The surface that this nanobody covered ran from a few beta strands, across their neighbouring loops, to a pair of helical stretches. It mixed acidic and basic side chains with several tyrosines, and it belonged to an RNA-binding protein from Eubacteriales, possibly a single domain of it.

The target sequence: MKNHIMTLNNDCFTLIKNGMKTIEMRLYDEKRKTVLKGDYITFINNGNCKNHLKVKVLEIYKYKNFNDLYKKFNKIKLGYSYDDFAAPDDMEQYYSKEDIKRYGVVGIEIKVVNE

The starting nanobody: EVQLLESGGGLVQAGDSLRLSCAASGRTFSIKAMGWFRQAPGKEREFVAAIILRNGRTYYADSVKGRFTISRDNAKNTVYLQMNSLKPEDTAIYYCAASLDFDPLDLLHEVGYDYWGQGTQVTVSS

Predicted starting complex, target first:
């Protein structure tokens, strides 16, 4: 079982820590292809670098684009609040349309583990 | 193995501009992103800017957005940081870094970078 190092902004970090966000969304790039079911991820909080969070990977869901991913999961699990409008285009603040088409996207289902 | 060499640092007055350069050498074909970090005396090193080498997309810390511009010259394996409207609080050692990862969420923290330069001093007097 491998432990992967990834980083998150503070909002996503907090929502994962609290158990509300259970699906982490990324491009399915070469680094994310190495993340397998049963592996661990240690997330570093970019807003407070002393804060780390270890999670276990429960499942890997692959899609062509974020529009397809958003149709499969409750928006709370993706990191939205009840009163948010969950738009797949929100992910384009991070990833270009060209890269989304080139790589596809992944939903990484995670559970916080105690260490 | 990759080596990074920063240049262009110096002493300037508040309001001035300065351009930093970072030349990459060695096995550069594996580098997918490059960035700039800075460290002021007594503070932790902080993210400044990053660029994805394949597509040119850029990311900036809020404190420098609108004043600093990262750019690239892929033919020379070089990135630049154009720093405009410099302030005394921009005084720091500026470090160039290179990454084998291109996911921007991983590039906003120093842990996302695999190679580091020695740094170049920028001093902005009031």
């Amino acid at each position: 079982m491998k432990n992967h190092i990834m980083t998150l902004n503070n909002d996503c970090f907090t929502l994962i820590k609290n158990g509300m966000k259970t699906i982490e969304m990324r491009l399915y790039d070469e680094k994310r292809k190495t993340v397998l079911k049963g592996d661990y991820i240690t997330f570093i909080n970019n807003g407070n670098c002393k804060n780390h969070l270890k999670v276990k990977v429960l499942e890997i869901y692959k899609y062509k684009n974020f529009n397809d991913l958003y149709k499969k999961f409750n928006k709370i699990k993706l990191g939205y609040s009840y009163d948010d409008f969950a738009a797949p285009d929100d992910m384009e603040q991070y990833y270009s349309k060209e890269d989304i088409k080139r790589y596809g996207v992944v939903g990484i289902e995670i559970k916080v583990v105690n260490e | 193995e990759v080596q990074l060499l920063e240049s262009g640092g110096g002493l300037v007055q508040a309001g001035d501009s300065l351009r930093l350069s970072c030349a990459a050498s060695g096995r550069t074909f594996s580098i997918k992103a490059m960035g700039w970090f800075r460290q002021a005396p007594g503070k932790e090193r902080e993210f400044v800017a990053a660029i994805i080498l394949r597509n040119g997309r850029t990311y900036y810390a809020d404190s420098v957005k609108g004043r600093f511009t990262i750019s690239r010259d892929n033919a020379k394996n070089t990135v630049y940081l154009q720093m405009n409207s410099l302030k005394p609080e921009d005084t720091a050692i500026y470090y160039c870094a290179a990454s084998l990862d291109f996911d921007p969420l991983d590039l906003l923290h120093e842990v996302g970078y695999d190679y580091w330069g020695q740094g170049t001093q920028v001093t902005v007097s009031s």

Every structure and outcome here was computed, so the verdicts reflect predicted interface quality and not measured affinity. Residues are numbered sequentially along each chain, without an antibody scheme.

At the start, the binder's CDR2 lay along the target from E92 to R102, while its CDR3 reached the strands and the area around target R26, K31 and R32. Let's follow the candidates, each made from the best design so far.

## Candidate 1: L105K

With L105K in CDR3, computed binding stayed about level. The leucine had rested against target R26 and Y94, its backbone hydrogen bonding to T7 and N46. Lysine kept all but the N46 bond, and added a salt bridge to target E24, a hydrogen bond to the M25 backbone and contact with Y95. It also brought positive charge close to R26, which may have offset those gains. The starting design stayed.

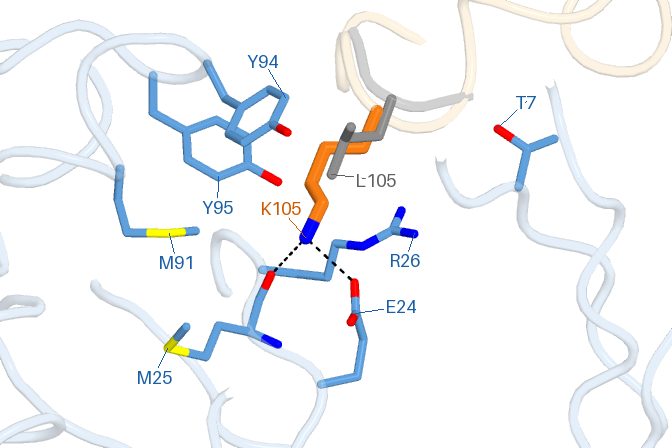
L105K near target E24, M25, R26 and Y94, with the old side chain in gray, the new one in orange and target residues in blue. Throughout, dashed lines are the polar contacts of just the one model drawn; some don't hold up in repeat predictions, and the text doesn't count them.

## Candidate 2: N55F+D103F

N55F+D103F was far less likely to bind, by the model, which could not place it reliably. Binder N55 had hydrogen bonded to target D99, and binder D103 had formed salt bridges with R26 and R32 and a hydrogen bond with Y95. Phenylalanine can do none of that, though we cannot divide the blame between the two mutations.

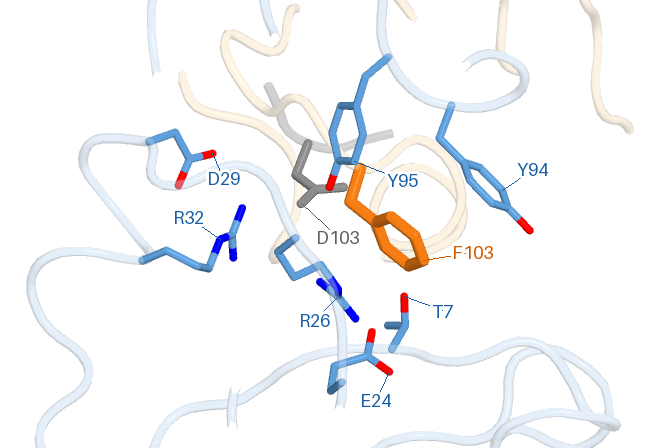
D103F with target R26, D29, R32 and Y95.

## Candidate 3: R57Y

R57Y in CDR2 left the score essentially unchanged. Arginine had hydrogen bonded to the backbone of target E92 and Q93, whereas tyrosine simply lay against S96. In this setting those bonds were apparently replaceable, but the swap offered no advantage and was not kept.

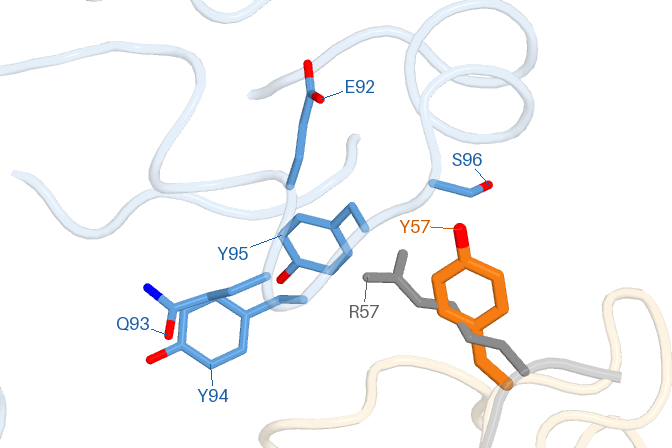
R57Y beside target E92, Q93 and S96.

## Candidate 4: D101W+L105K

D101W+L105K was predicted to improve binding, and became the best design so far. Binder D101 had formed salt bridges with target K31 and R32, but also sat near the negative D29. Tryptophan gave up all of these charge interactions and kept contact with K31, while the binder's K105 again reached target E24 and M25.

Since L105K alone had been neutral, the gain points to tryptophan, by itself or in partnership with lysine. Plausibly, a broad ring against the hydrocarbon stem of K31 suited this spot better than an acid next to another acid.

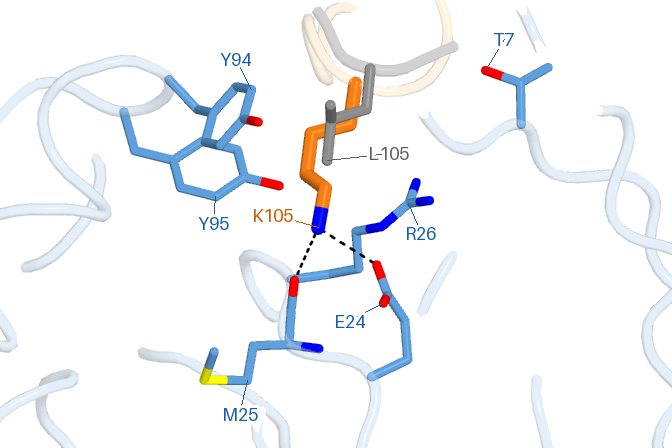
L105K among target E24, M25, R26, Y94 and Y95.

## Candidate 5: R54L+R57Y

Computed binding went down sharply with R54L+R57Y. Binder R54 had formed salt bridges with target E98 and D99 and lain against R102; leucine touched only S96. Binder R57 had bonded to the backbone of target E92 and Y95, and this time tyrosine found no lasting partner. The earlier tolerance of R57Y casts suspicion on R54L, but the background had changed, and losing both arginines may have mattered.

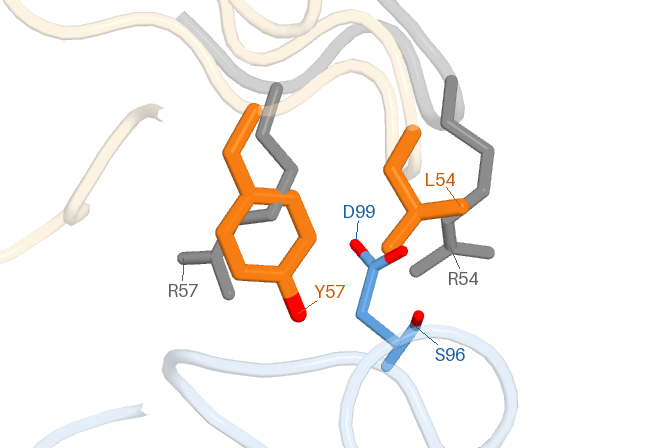
R54L+R57Y near target S96 and D99, with the old binder laid onto the new pose.

## Candidate 6: R54K+D103Y

R54K+D103Y was far inferior by the score, and no dependable binding arrangement emerged. Lysine preserved the charge that binder R54 had offered to target E98 and D99, although with a shorter reach. Tyrosine removed the charge that binder D103 had offered to R26 and R32. Both candidates with a ring at 103 had now fared badly, suggesting a need for the acid, but each carried a second mutation.

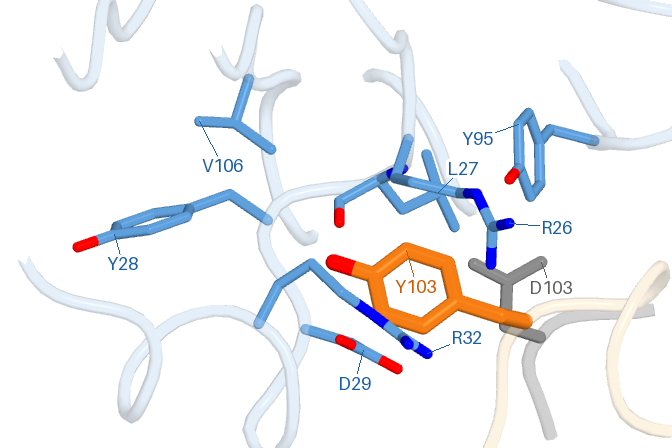
D103Y near target R26, D29, R32 and Y95, with the variant laid onto the earlier design's pose.

## Candidate 7: H109D

H109D in CDR3 was predicted to stabilize the complex, and was carried forward. Histidine had touched target T7, I44, N46 and C49. Aspartate kept only T7 and N46, but added a hydrogen bond to the backbone of G47. A short polar side chain may simply have fitted this loop better, even while touching less of the target.

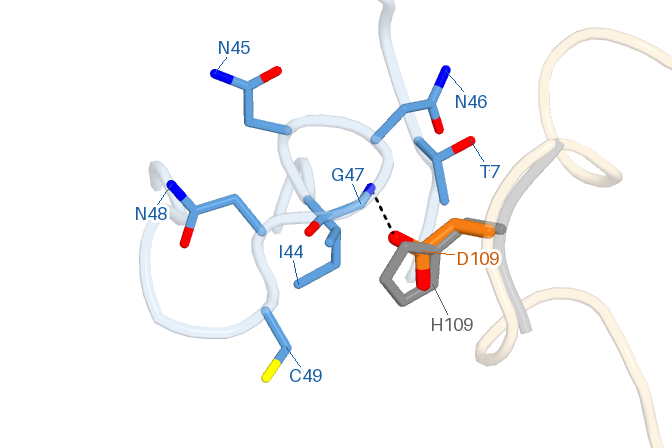
H109D beside target T7, I44, N46, G47 and C49.

## Candidate 8: R57Y+D109E

R57Y+D109E was predicted to impair binding severely. Tyrosine again touched target S96, losing the arginine's bonds to the backbone of E92, Q93 and Y95. Glutamate stayed against target T7 and N46 but lost the G47 bond. It has the same charge as aspartate, so its extra carbon may have been awkward, although neither mutation was tested alone in this background.

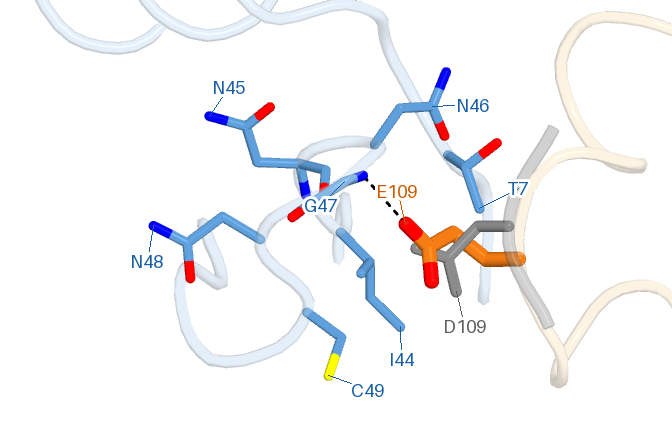
D109E with target T7, N46 and G47.

## Candidate 9: L108M

Computed binding went up with L108M, which joined the best design so far. Leucine had only grazed target N46, and the more flexible methionine grazed both N46 and Y94. Meanwhile binder R57 lost its bond to the Q93 backbone. These contacts do not really explain the gain.

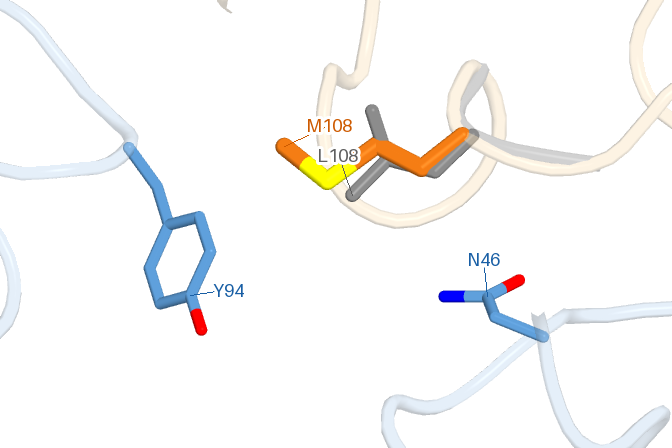
L108M near target N46 and Y94.

## Candidate 10: Y59R

Y59R in CDR2 was much less likely to bind, by the model. The binder's tyrosine had lain against target Y94 and hydrogen bonded to its backbone. Arginine still touched Y94 but bonded to the Q93 backbone instead, and binder R57 lost its bond to Y95. The rigid ring may have helped hold CDR2 in register along this stretch.

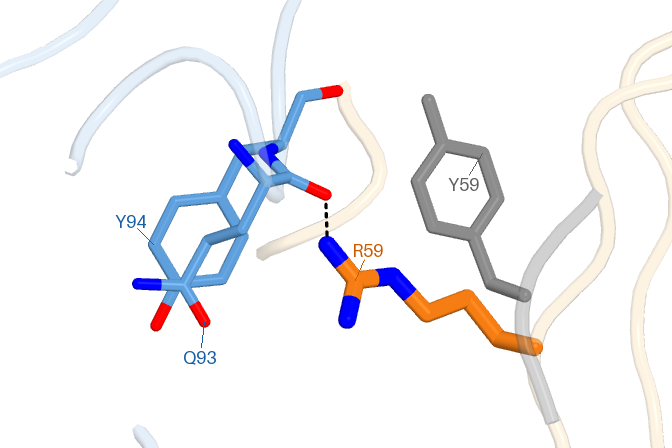
Y59R beside target Q93 and Y94.

## Candidate 11: D106V

D106V was predicted to destabilize the complex greatly, leaving its arrangement uncertain. Binder D106 had formed salt bridges with target R26 and R32 and a hydrogen bond to the T7 backbone. Valine's side chain can supply neither. Here we had a single mutation, so this was the clearest evidence that the two arginines favored an acidic partner.

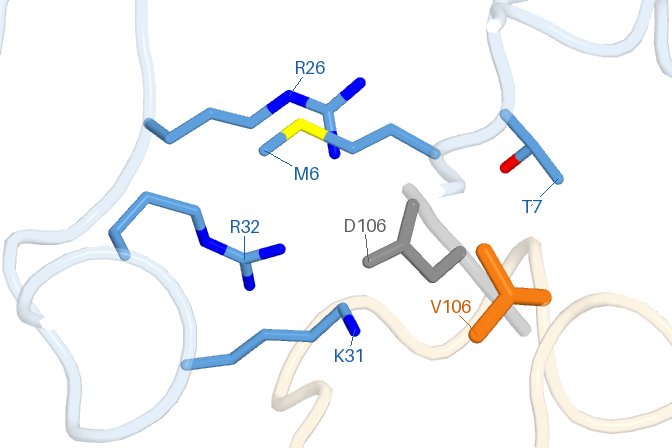
D106V among target T7, R26, K31 and R32.

## Candidate 12: F102Y+K105L

With F102Y+K105L, computed binding fell a long way. Binder F102 had nestled against target L27, D29 and Y103; tyrosine gained a hydrogen bond to Y103 but lost the other two neighbours. Leucine at 105 gave up the links to target E24, M25 and Y95. Binder D106, D109 and V111 also lost contacts, hinting at a wider shift of CDR3. Leucine had done as well as lysine in the starting design, so either F102Y was responsible or lysine had since become more important.

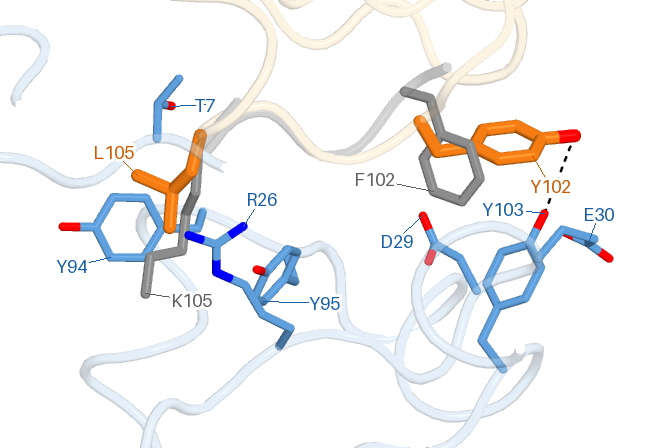
F102Y+K105L with target R26, D29, Y94, Y95 and Y103.

## Candidate 13: K105Y

K105Y alone was also far inferior by the score. Like leucine, tyrosine kept target T7, R26 and Y94 but lost E24, M25 and Y95. Elsewhere, binder D106 lost its bond to T7 and D109 left N46, and new salt bridges to target E98 and K31 evidently did not compensate. By now the loop may have depended on lysine, or the ring may have been too bulky.

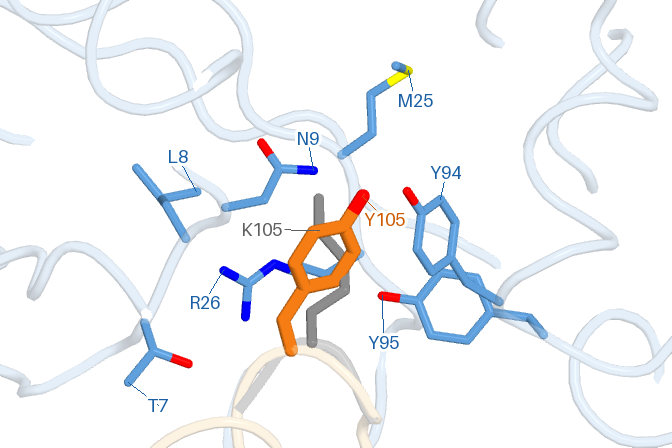
K105Y among target T7, M25, R26, Y94 and Y95.

## Candidate 14: R54A

R54A was predicted to impair binding, though less dramatically. Binder R54 had formed a salt bridge with target D99 and lain against R102, and alanine made no sustained contact. That pairing seemed worth its cost in placing two positive charges close together.

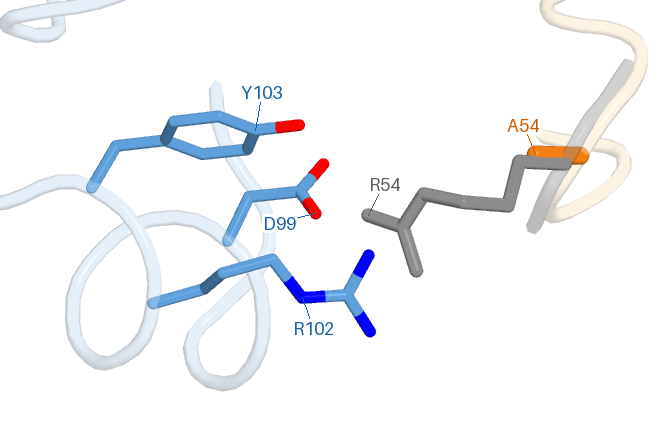
R54A near target D99, R102 and Y103.

## Candidate 15: D109P

Computed binding went down steeply with D109P. Proline touched target T7 and N46, just as aspartate did; the G47 bond was already absent from the best design so far. However, binder K105 lost contact with target Y95, and V111 with I5. Proline restricts the backbone and removes its amide hydrogen, so it may have distorted CDR3.

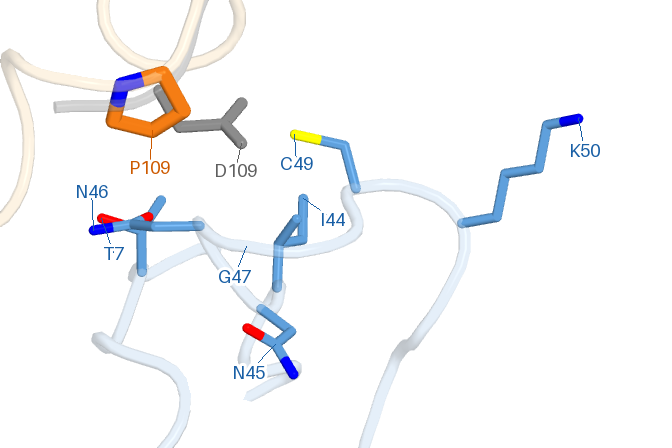
D109P beside target T7, I44, N46 and G47.

## The resulting design and its lessons

The best design overall was candidate 9, carrying D101W+L105K+L108M+H109D. It was far superior to the start by the score, and its interface was predicted with confidence.

Its sequence: EVQLLESGGGLVQAGDSLRLSCAASGRTFSIKAMGWFRQAPGKEREFVAAIILRNGRTYYADSVKGRFTISRDNAKNTVYLQMNSLKPEDTAIYYCAASLWFDPKDLMDEVGYDYWGQGTQVTVSS

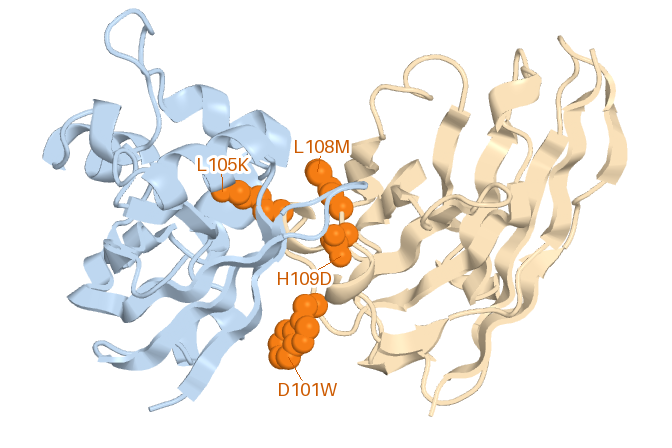
The whole final complex, with the target in pale blue, the binder in pale orange and the side chains that differ from the start as orange spheres.

So what did this target want? In CDR3, the predictions favored aspartates facing target R26 and R32, most clearly at binder position 106 and probably at 103. They favored tryptophan at 101 against target K31, together with lysine at 105 reaching E24 and M25. A short acid suited 109, beside target T7 and N46, and methionine was preferred at 108 for unclear reasons. Binder F102 and P104 supplied contact with the target's tyrosines, and V111 with I5 and I44, though none was tested alone.

In CDR2, the predictions favored arginine at 54 for target D99 and tyrosine at 59 against Y94, with arginine the safer choice at 57. They argued against trading the central aspartates for hydrophobic or aromatic side chains, stripping the charge from 54, or placing arginine at 59, tyrosine at 105 or proline at 109.